# Following mutations at an antibody interface with a bacterial transcriptional regulator

The starting design was an antibody Fv, a pair of heavy and light variable domains, modelled against an anaerobic benzoate catabolism transcriptional regulator from Actinomycetota. All structures and effects described here came from computer prediction, and none was confirmed by experiment.

Target sequence: MSGNADREYVIRGPQSFGMALREFRLRRGLTQAELAKTSGLHRSYLSELERGSTTDAVRYLVLACRALDLEIVLRPREGARKNGA

Starting design: VH: DVQLQESGPSLVKPSQTLSLTCSVTGDSITRYAWSWIRKFPGNRLEYMGYVRYDGSAVYNPSLKSRISITRDTSKNQYYLDLNSVTTEDTATYYCANKIGEYWGQGTLVTVSA VL: DIVLTQSPATLSVTPGNSVSLSCRASQSVDKVLHWYQQKSHESPRLLIKFADTLESGIPSRFSGSGSGTDFTLSINSVETEDFGMYFCQQLETAVVTFGGGTKLEIK

The two are predicted to dock like this:
């Protein structure tokens, strides 16, 4: 439920999105360079994303979702949570 | 909830290998990174290293020739092996998840002849 | 390795007063800096993550600030249960490091 290892992040904008990415990356033991390599992102862009200093795309997604009574949540994938969901 | 518990000897002779086990309950060790940290008698903490979600490890360079951190996913345990110990390795040893949310209670290991 | 220098080494305070503890990094760690409290005979307890985010269950008298190389842990109106060691930790680089600690003791 609310143990830190299973934490869900409600995304409220670029800052909360970036913080969630950083926390999940660190929980796996990865540096930004390692995550950039496996994700195919430039490390500099990943760094900006984690700081919440990228373009307004995340902010726009949150605004659109709120207008539809939706929220964006980051959580571990189905296999990582053992429930297969 | 996630719980961690250290186990192993409390007394080790110089030149021997110190071997500790961390037993993790409440989550699978394959999800995240898990660390070993020690506290010396002078209240100094040293981050020794961690094993990543995929089983690879990262070590403090000051220990790199003597340290091994491994895991057994079927037992949900991870291990510290520290070779060629001296009295300077006397410390309380902790296991913890990498970002420091969950800690074991610690186990004092004394290295003496 | 990134060196974290904590100051002062020891801070004596009368309960009820406020204090600030310093952590300085040898190079930028962005905001990837955590603060821990450790009381005698206990395991470290995470207080603040990412420089300024209070961990769940930690009293609001604790707060953190800073970015880059200079970081501060503040305790507003110190209580008797707050005495002990405080450590900063950076996780920006693959090799994780701790500061040398600050001992908070009763004046």
């Amino acid at each position: 439920m609310s143990g830190n290892a299973d934490r869900e992040y409600v995304i409220r904008g670029p800052q909360s999105f970036g913080m969630a990415l950083r926390e999940f990356r660190l929980r796996r033991g990865l540096t930004q360079a390692e995550l950039a390599k496996t994700s195919g992102l430039h490390r500099s862009y990943l760094s900006e994303l984690e700081r919440g200093s990228t373009t307004d795309a995340v902010r726009y997604l949150v605004l659109a979702c709120r207008a539809l009574d939706l929220e964006i949540v980051l959580r571990p994938r189905e296999g990582a949570r053992k429930n297969g969901a | 909830d996630v719980q961690l518990q250290e186990s192993g000897p409390s007394l080790v002779k110089p030149s021997q290998t110190l071997s500790l086990t961390c037993s993790v309950t409440g989550d699978s060790i394959t999800r995240y990174a898990w660390s070993w940290i020690r506290k010396f008698p002078g209240n100094r903490l040293e981050y020794m290293g961690y094993v990543r979600y995929d089983g690879s490890a990262v070590y403090n360079p000051s220990l790199k020739s003597r340290i091994s951190i491994t895991r057994d996913t079927s037992k949900n345990q991870y291990y510290l092996d520290l070779n060629s110990v001296t009295t300077e390795d006397t410390a309380t040893y902790y296991c913890a998840n990498k970002i420091g949310e969950y800690w074991g209670q610690g186990t004092l290991v004394t290295v003496s002849a | 390795d990134i060196v974290l220098t904590q100051s002062p080494a020891t801070l004596s305070v009368t309960p009820g007063n406020s204090v600030s503890l310093s952590c300085r990094a040898s190079q930028s760690v962005d905001k990837v800096l955590h603060w821990y409290q450790q009381k005698s005979h206990e395991s470290p307890r995470l207080l603040i993550k990412f420089a300024d985010t209070l961990e769940s269950g930690i009293p609001s008298r604790f707060s953190g600030s800073g970015s880059g190389t200079d970081f501060t842990l503040s305790i507003n109106s110190v209580e008797t249960e707050d005495f002990g060691m405080y450590f900063c930790q950076q996780l920006e680089t693959a090799v994780v490091t701790f500061g040398g600690g600050t001992k908070l003791e009763i004046k």

Residues are numbered sequentially along each chain, without a standard antibody scheme. Antibody residues are labelled heavy or light.

The Fv sat over a target helix and the loop following it. Light Phe50 lay against target Arg22, Glu23 and Leu26, while heavy Ala33 and Tyr53 made backbone hydrogen bonds with target Arg27 and Arg28. Heavy Tyr50 and Arg52 met target Gly29 in the loop. Salt bridges included light Asp30 with target Arg22 and Arg51, heavy Glu101 with target Arg27, and heavy Arg52 with target Glu34.

Each trial was built on and compared with the incumbent, the best design up to that point.

## Trial 1: light Lys49Arg

Light Lys49, a framework residue, formed a salt bridge with target Glu23 and sat near the like charge of target Arg27. With Lys49Arg, predicted binding stayed about level, and the incumbent remained.

Arginine kept the bridge but lay near target Arg7 as well as Arg27. It probably offered much the same balance of attraction and repulsion as lysine.

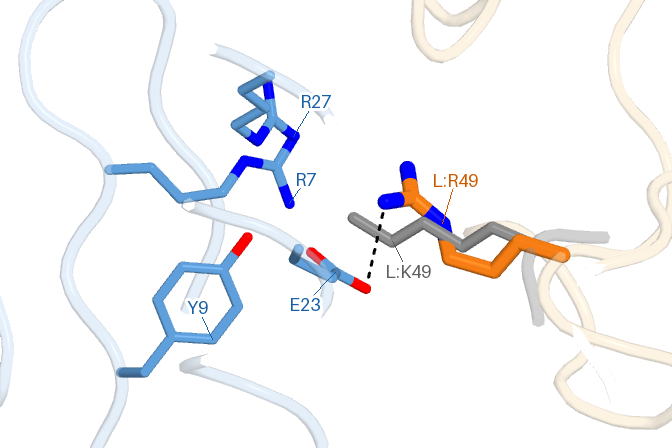
Light Lys49Arg near target Arg7, Tyr9, Glu23 and Arg27, with the old side chain gray, the new one orange and target residues blue. Here and below, any dashes link polar atoms that lie close in one sampled model; some don't hold up in repeat predictions, and the text doesn't count them.

## Trial 2: heavy Arg31Phe

Heavy Arg31, in CDR-H1, made a salt bridge with target Asp6 and rested on target Pro76. Changing it to phenylalanine improved computed binding, and the variant became the incumbent.

The salt bridge was gone, but Phe31 lay against target Gly79 and Ala80 and made a backbone hydrogen bond with target Arg28. Heavy Asp27 also gained hydrogen bonds to target Asn4, while heavy Lys98 left target Gly29. An aromatic ring may have suited this arginine-rich neighbourhood better than another positive charge.

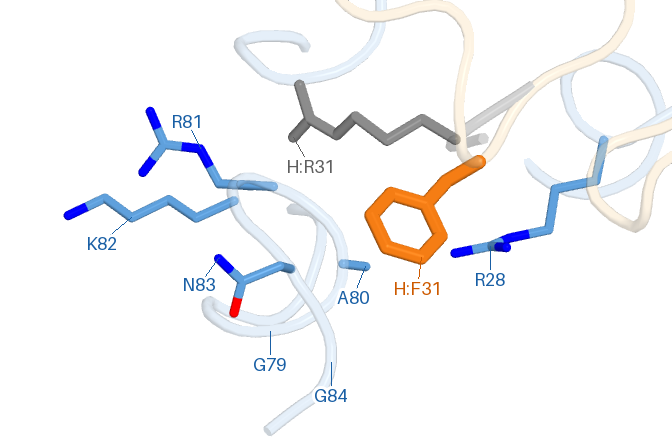
Heavy Arg31Phe with target Arg28 and the stretch from Gly79 to Gly84.

## Trial 3: heavy Tyr102Asn

In the incumbent, heavy Tyr102 of CDR-H3 hydrogen-bonded to the backbone of target Ser2. Tyr102Asn had essentially no effect on predicted binding and was not kept at this stage.

Asn102 found no lasting partner, and the hydrogen bonds from heavy Asp27 to target Asn4 and heavy Phe31 to target Arg28 weakened or were lost in part. Bonds to the target's N-terminal tail, which is probably mobile, appeared to be worth little.

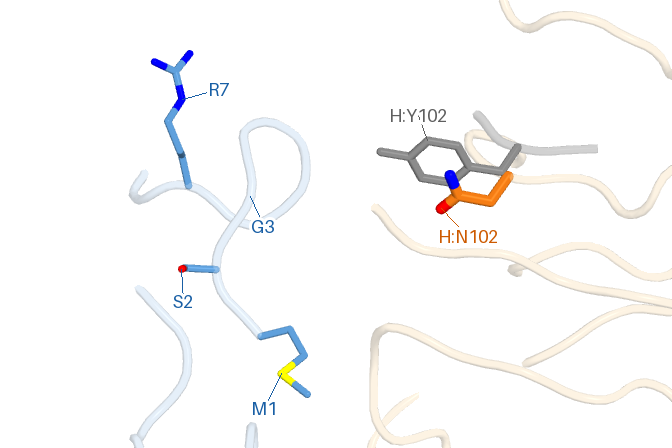
Heavy Tyr102Asn beside target Met1, Ser2, Gly3 and Arg7.

## Trial 4: light Lys31Asn

Light Lys31, in CDR-L1, only grazed target Arg22. The prediction classed Lys31Asn as affinity-enhancing, and it was carried forward.

Asn31 hydrogen-bonded to target Arg22 and touched target Met19, which light Phe50 now reached too. The likely benefit was the replacement of a positive charge beside an arginine with a neutral amide able to accept a hydrogen bond.

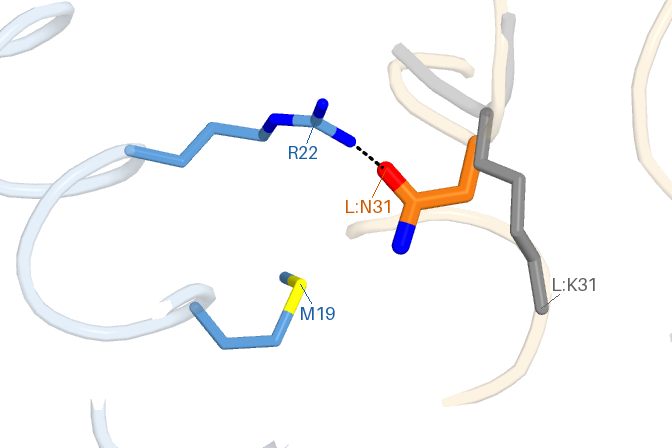
Light Lys31Asn with target Met19 and Arg22.

## Trial 5: heavy Val58Ala/heavy Tyr102Asn/light Leu91Ile

Heavy Val58 in CDR-H2 had no persistent target contact, heavy Tyr102 hydrogen-bonded to target Ser2, and light Leu91 in CDR-L3 brushed target Leu26. Together, the three mutations were predicted to improve binding, and all entered the incumbent.

Light Ile91 packed against target Leu26, while heavy Ala58 and Asn102 made no regular contact. Elsewhere, light Val32 reached target Leu26, light Glu92 formed a salt bridge with target Arg25, and heavy Tyr50 hydrogen-bonded to the backbone of target Gly29. Light Asn31 lost its touch on target Met19. The Fv may have settled more closely onto the helix, but no single mutation could be credited.

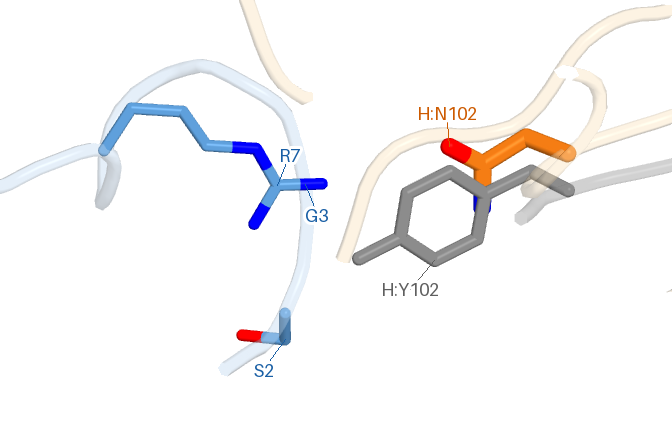
Heavy Tyr102Asn, one of the three mutations, with target Ser2, Gly3 and Arg7.

## Trial 6: light Phe50Ile

Light Phe50, in CDR-L2, covered target Met19, Arg22, Glu23 and Leu26. With isoleucine there, the complex was predicted to form less readily, so phenylalanine stayed.

Ile50 reached only target Met19. Hydrophobicity alone seemed insufficient, probably because a smaller, branched side chain could not span successive helical turns as the ring had.

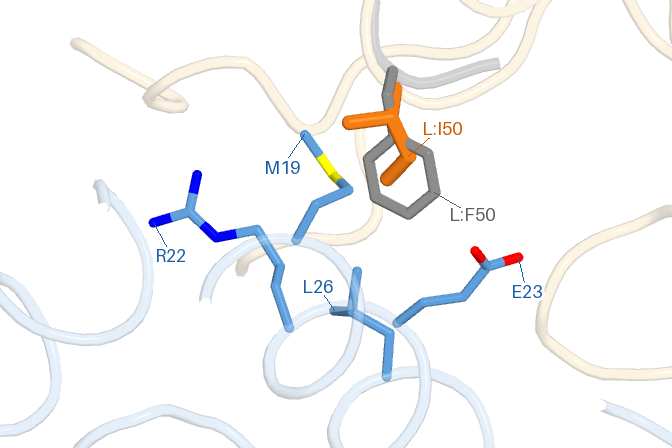
Light Phe50Ile against target Met19, Arg22, Glu23 and Leu26.

## Trial 7: light Ile91Leu

Light Ile91 rested against target Leu26. When it was returned to leucine, modelled binding held roughly steady, and the incumbent kept isoleucine.

Leu91 made only glancing contact with target Leu26. Isoleucine's closer fit therefore seemed to matter little by itself and was unlikely to explain the gain in trial 5 alone.

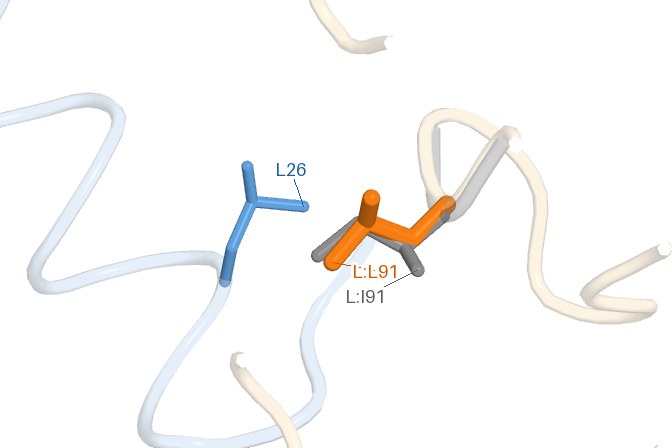
Light Ile91Leu beside target Leu26.

## Trial 8: heavy Tyr32Leu

Heavy Tyr32, in CDR-H1, lay against target Asn4 and Arg27. Substituting leucine brought no clear change in predicted binding, and tyrosine was retained.

Leu32 preserved both contacts and added target Ala5, while heavy Phe31 touched target Gly79. Packing at this position apparently required neither a ring nor a hydroxyl.

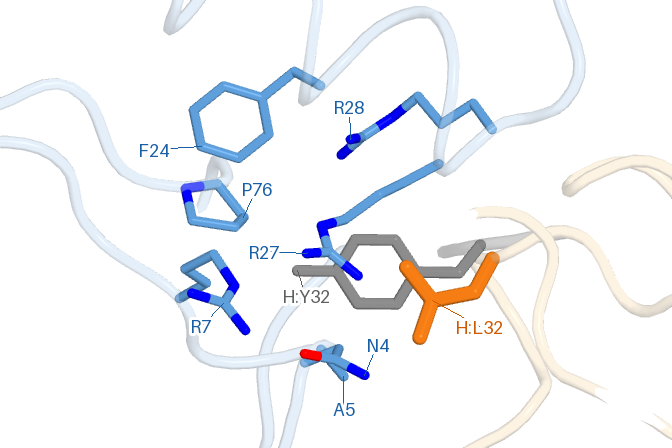
Heavy Tyr32Leu among target Asn4, Ala5, Arg7, Phe24, Arg27, Arg28 and Pro76.

## Trial 9: heavy Tyr53Gln

Heavy Tyr53, in CDR-H2, packed against target Arg28 and Leu30 and shared a backbone hydrogen bond with that arginine. Tyr53Gln weakened predicted binding and was discarded.

Gln53 scarcely met target Arg28, and heavy Arg52 no longer packed against target Gly29. A new contact between light Ser56 and target Met1 did not compensate. The ring had probably steadied the backbone pairing, showing how even a main-chain bond can depend on a side chain.

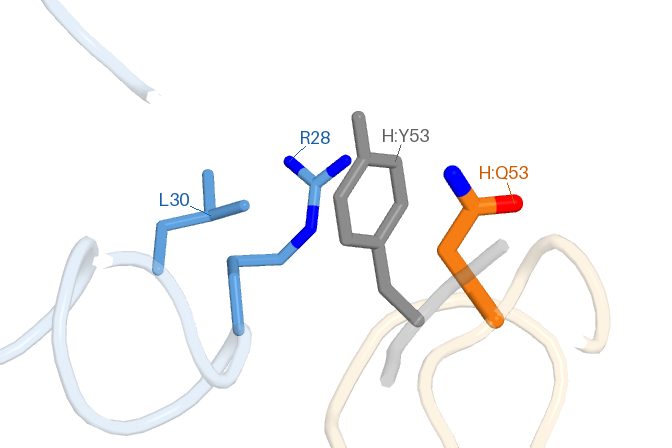
Heavy Tyr53Gln with target Arg28 and Leu30.

## Trial 10: heavy Ala33His

Heavy Ala33, in CDR-H1, made a backbone hydrogen bond with target Arg27 and nestled against target Arg28. Ala33His was computed to be strongly affinity-reducing, and the incumbent stood.

The variant could not be placed reliably on the target, so its contacts were unknown. With the two backbones so close, there was probably no room for an imidazole ring.

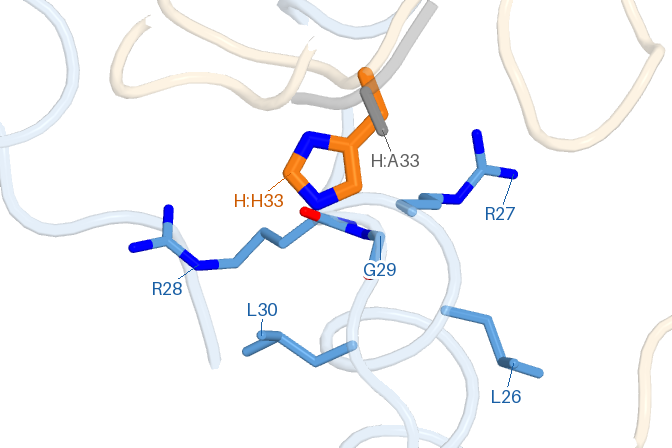
Heavy Ala33His laid onto the incumbent's pose, with target Leu26, Arg27, Arg28, Gly29 and Leu30.

## Trial 11: heavy Tyr50His

Heavy Tyr50, in CDR-H2, lay over target Gly29 and hydrogen-bonded to its backbone. The prediction was that histidine here would compromise binding, and the mutation was left behind.

His50 kept both interactions, although heavy Phe31 lost contact with target Ala80. The local contacts did not explain the decline.

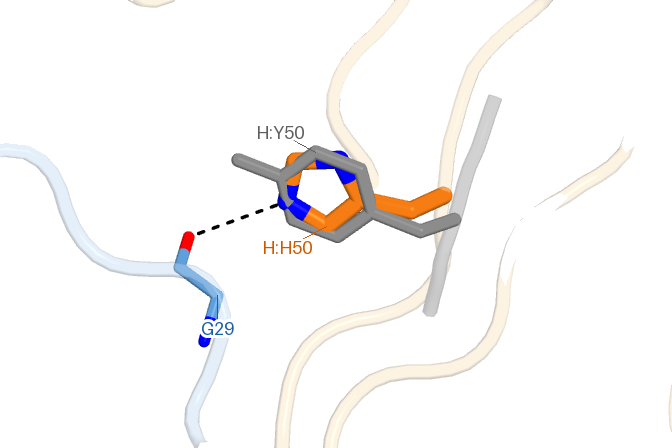
Heavy Tyr50His beside target Gly29.

## Trial 12: heavy Tyr53Arg/light Asp30Tyr/light Ala94Pro

Heavy Tyr53 engaged target Arg28 and Leu30, light Asp30 in CDR-L1 formed salt bridges with target Arg22 and Arg51, and light Ala94 in CDR-L3 skimmed target Thr31. With all three mutated, the complex was expected to form far less readily, and none was adopted.

No trustworthy binding pose emerged. Placing arginine next to target Arg28, removing the aspartate's charge or constraining CDR-L3 with proline could each have contributed, but their effects could not be separated.

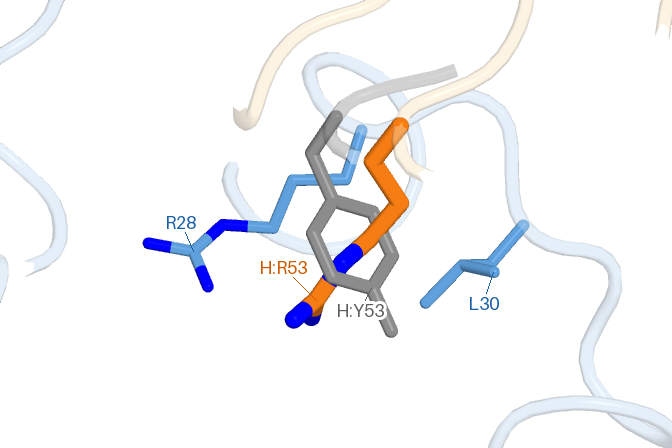
Heavy Tyr53Arg, one of the three mutations, with target Arg28 and Leu30.

## Trial 13: light Phe50Ser

Light Phe50 still spanned target Met19, Arg22, Glu23 and Leu26. With Phe50Ser, predicted binding dropped sharply, and the incumbent was unchanged.

Ser50 made no sustained contact, and heavy Ile99 reaching target Leu26 did not make up for it. The progression from phenylalanine through isoleucine to serine suggested that this site rewarded broad nonpolar coverage.

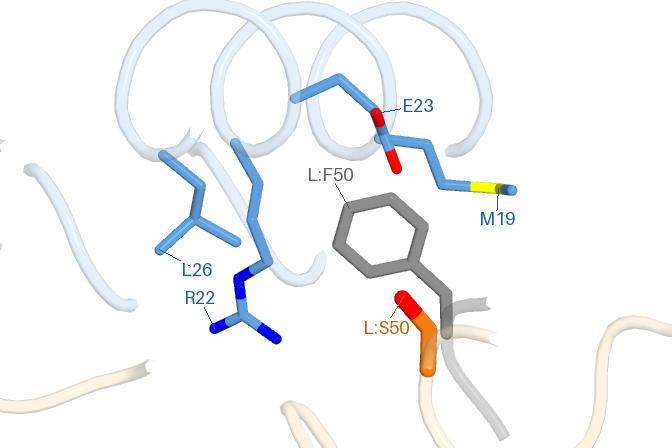
Light Phe50Ser with target Met19, Arg22, Glu23 and Leu26.

## Trial 14: heavy Tyr50Leu

Heavy Tyr50 provided both packing and a hydrogen bond at target Gly29. Its replacement by leucine produced a decline in computed binding, so tyrosine remained.

Leu50 lost the hydrogen bond and was left at the edge of contact. Because histidine had kept that bond and also fared worse, tyrosine's size and shape probably mattered beyond its ability to donate one.

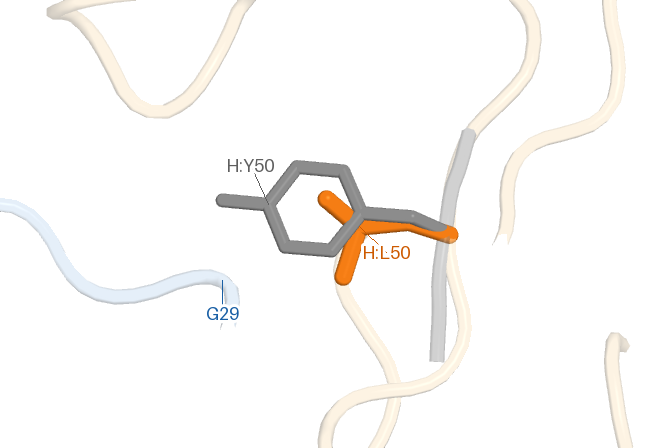
Heavy Tyr50Leu beside target Gly29.

## Trial 15: light Thr93Ile

Light Thr93, in CDR-L3, had only marginal contact with target Thr31. Thr93Ile weakened modelled binding and was not retained.

Ile93 had no consistent target partner. So faint a lost contact hardly explained the result, though an effect on the loop's shape was possible.

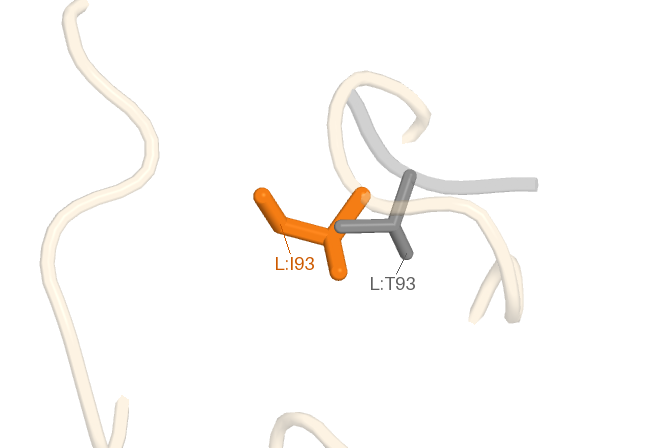
Light Thr93Ile, with no target residue close enough to be drawn.

## The final design

The best design overall was the incumbent established in trial 5. It carried heavy Arg31Phe/Val58Ala/Tyr102Asn and light Lys31Asn/Leu91Ile. Its predicted binding was far better than that of the start, and its interface was modelled with confidence.

Final design: VH: DVQLQESGPSLVKPSQTLSLTCSVTGDSITFYAWSWIRKFPGNRLEYMGYVRYDGSAAYNPSLKSRISITRDTSKNQYYLDLNSVTTEDTATYYCANKIGENWGQGTLVTVSA VL: DIVLTQSPATLSVTPGNSVSLSCRASQSVDNVLHWYQQKSHESPRLLIKFADTLESGIPSRFSGSGSGTDFTLSINSVETEDFGMYFCQQIETAVVTFGGGTKLEIK

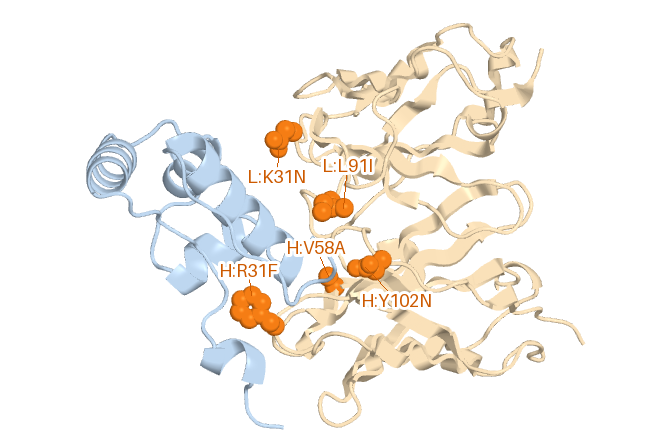
The whole final complex, with the target pale blue, the antibody pale orange and side chains that differ from the start as orange spheres.

## What this target wants from a binder

The predictions favored aromatic side chains along the helix and its exit loop. Light Phe50 covered target Met19, Arg22, Glu23 and Leu26, heavy Tyr53 covered target Arg28 and Leu30, and heavy Tyr50 capped target Gly29. In the final model, heavy Phe31 lay among target Phe24, Arg28, Pro76, Ala80 and Arg81. Heavy position 33 appeared to need a small residue, such as alanine, to allow backbone pairing with target Arg27.

The target's arginines were met largely by acidic or neutral partners. Light Asn31 was preferred to lysine beside target Arg22. Salt bridges joined light Asp30 to target Arg22 and Arg51, light Glu92 to target Arg25, heavy Glu101 to target Arg7 and Arg27, and heavy Asp27 to target Arg81, although none of these acids was tested alone. Heavy 32 and 102 and light 49 and 91 tolerated the alternatives tried.

The predictions argued against shrinking the rings at light 50, heavy 50 and heavy 53, adding bulk at heavy 33, restoring positive charge at position 31 of either chain, and placing isoleucine at light 93.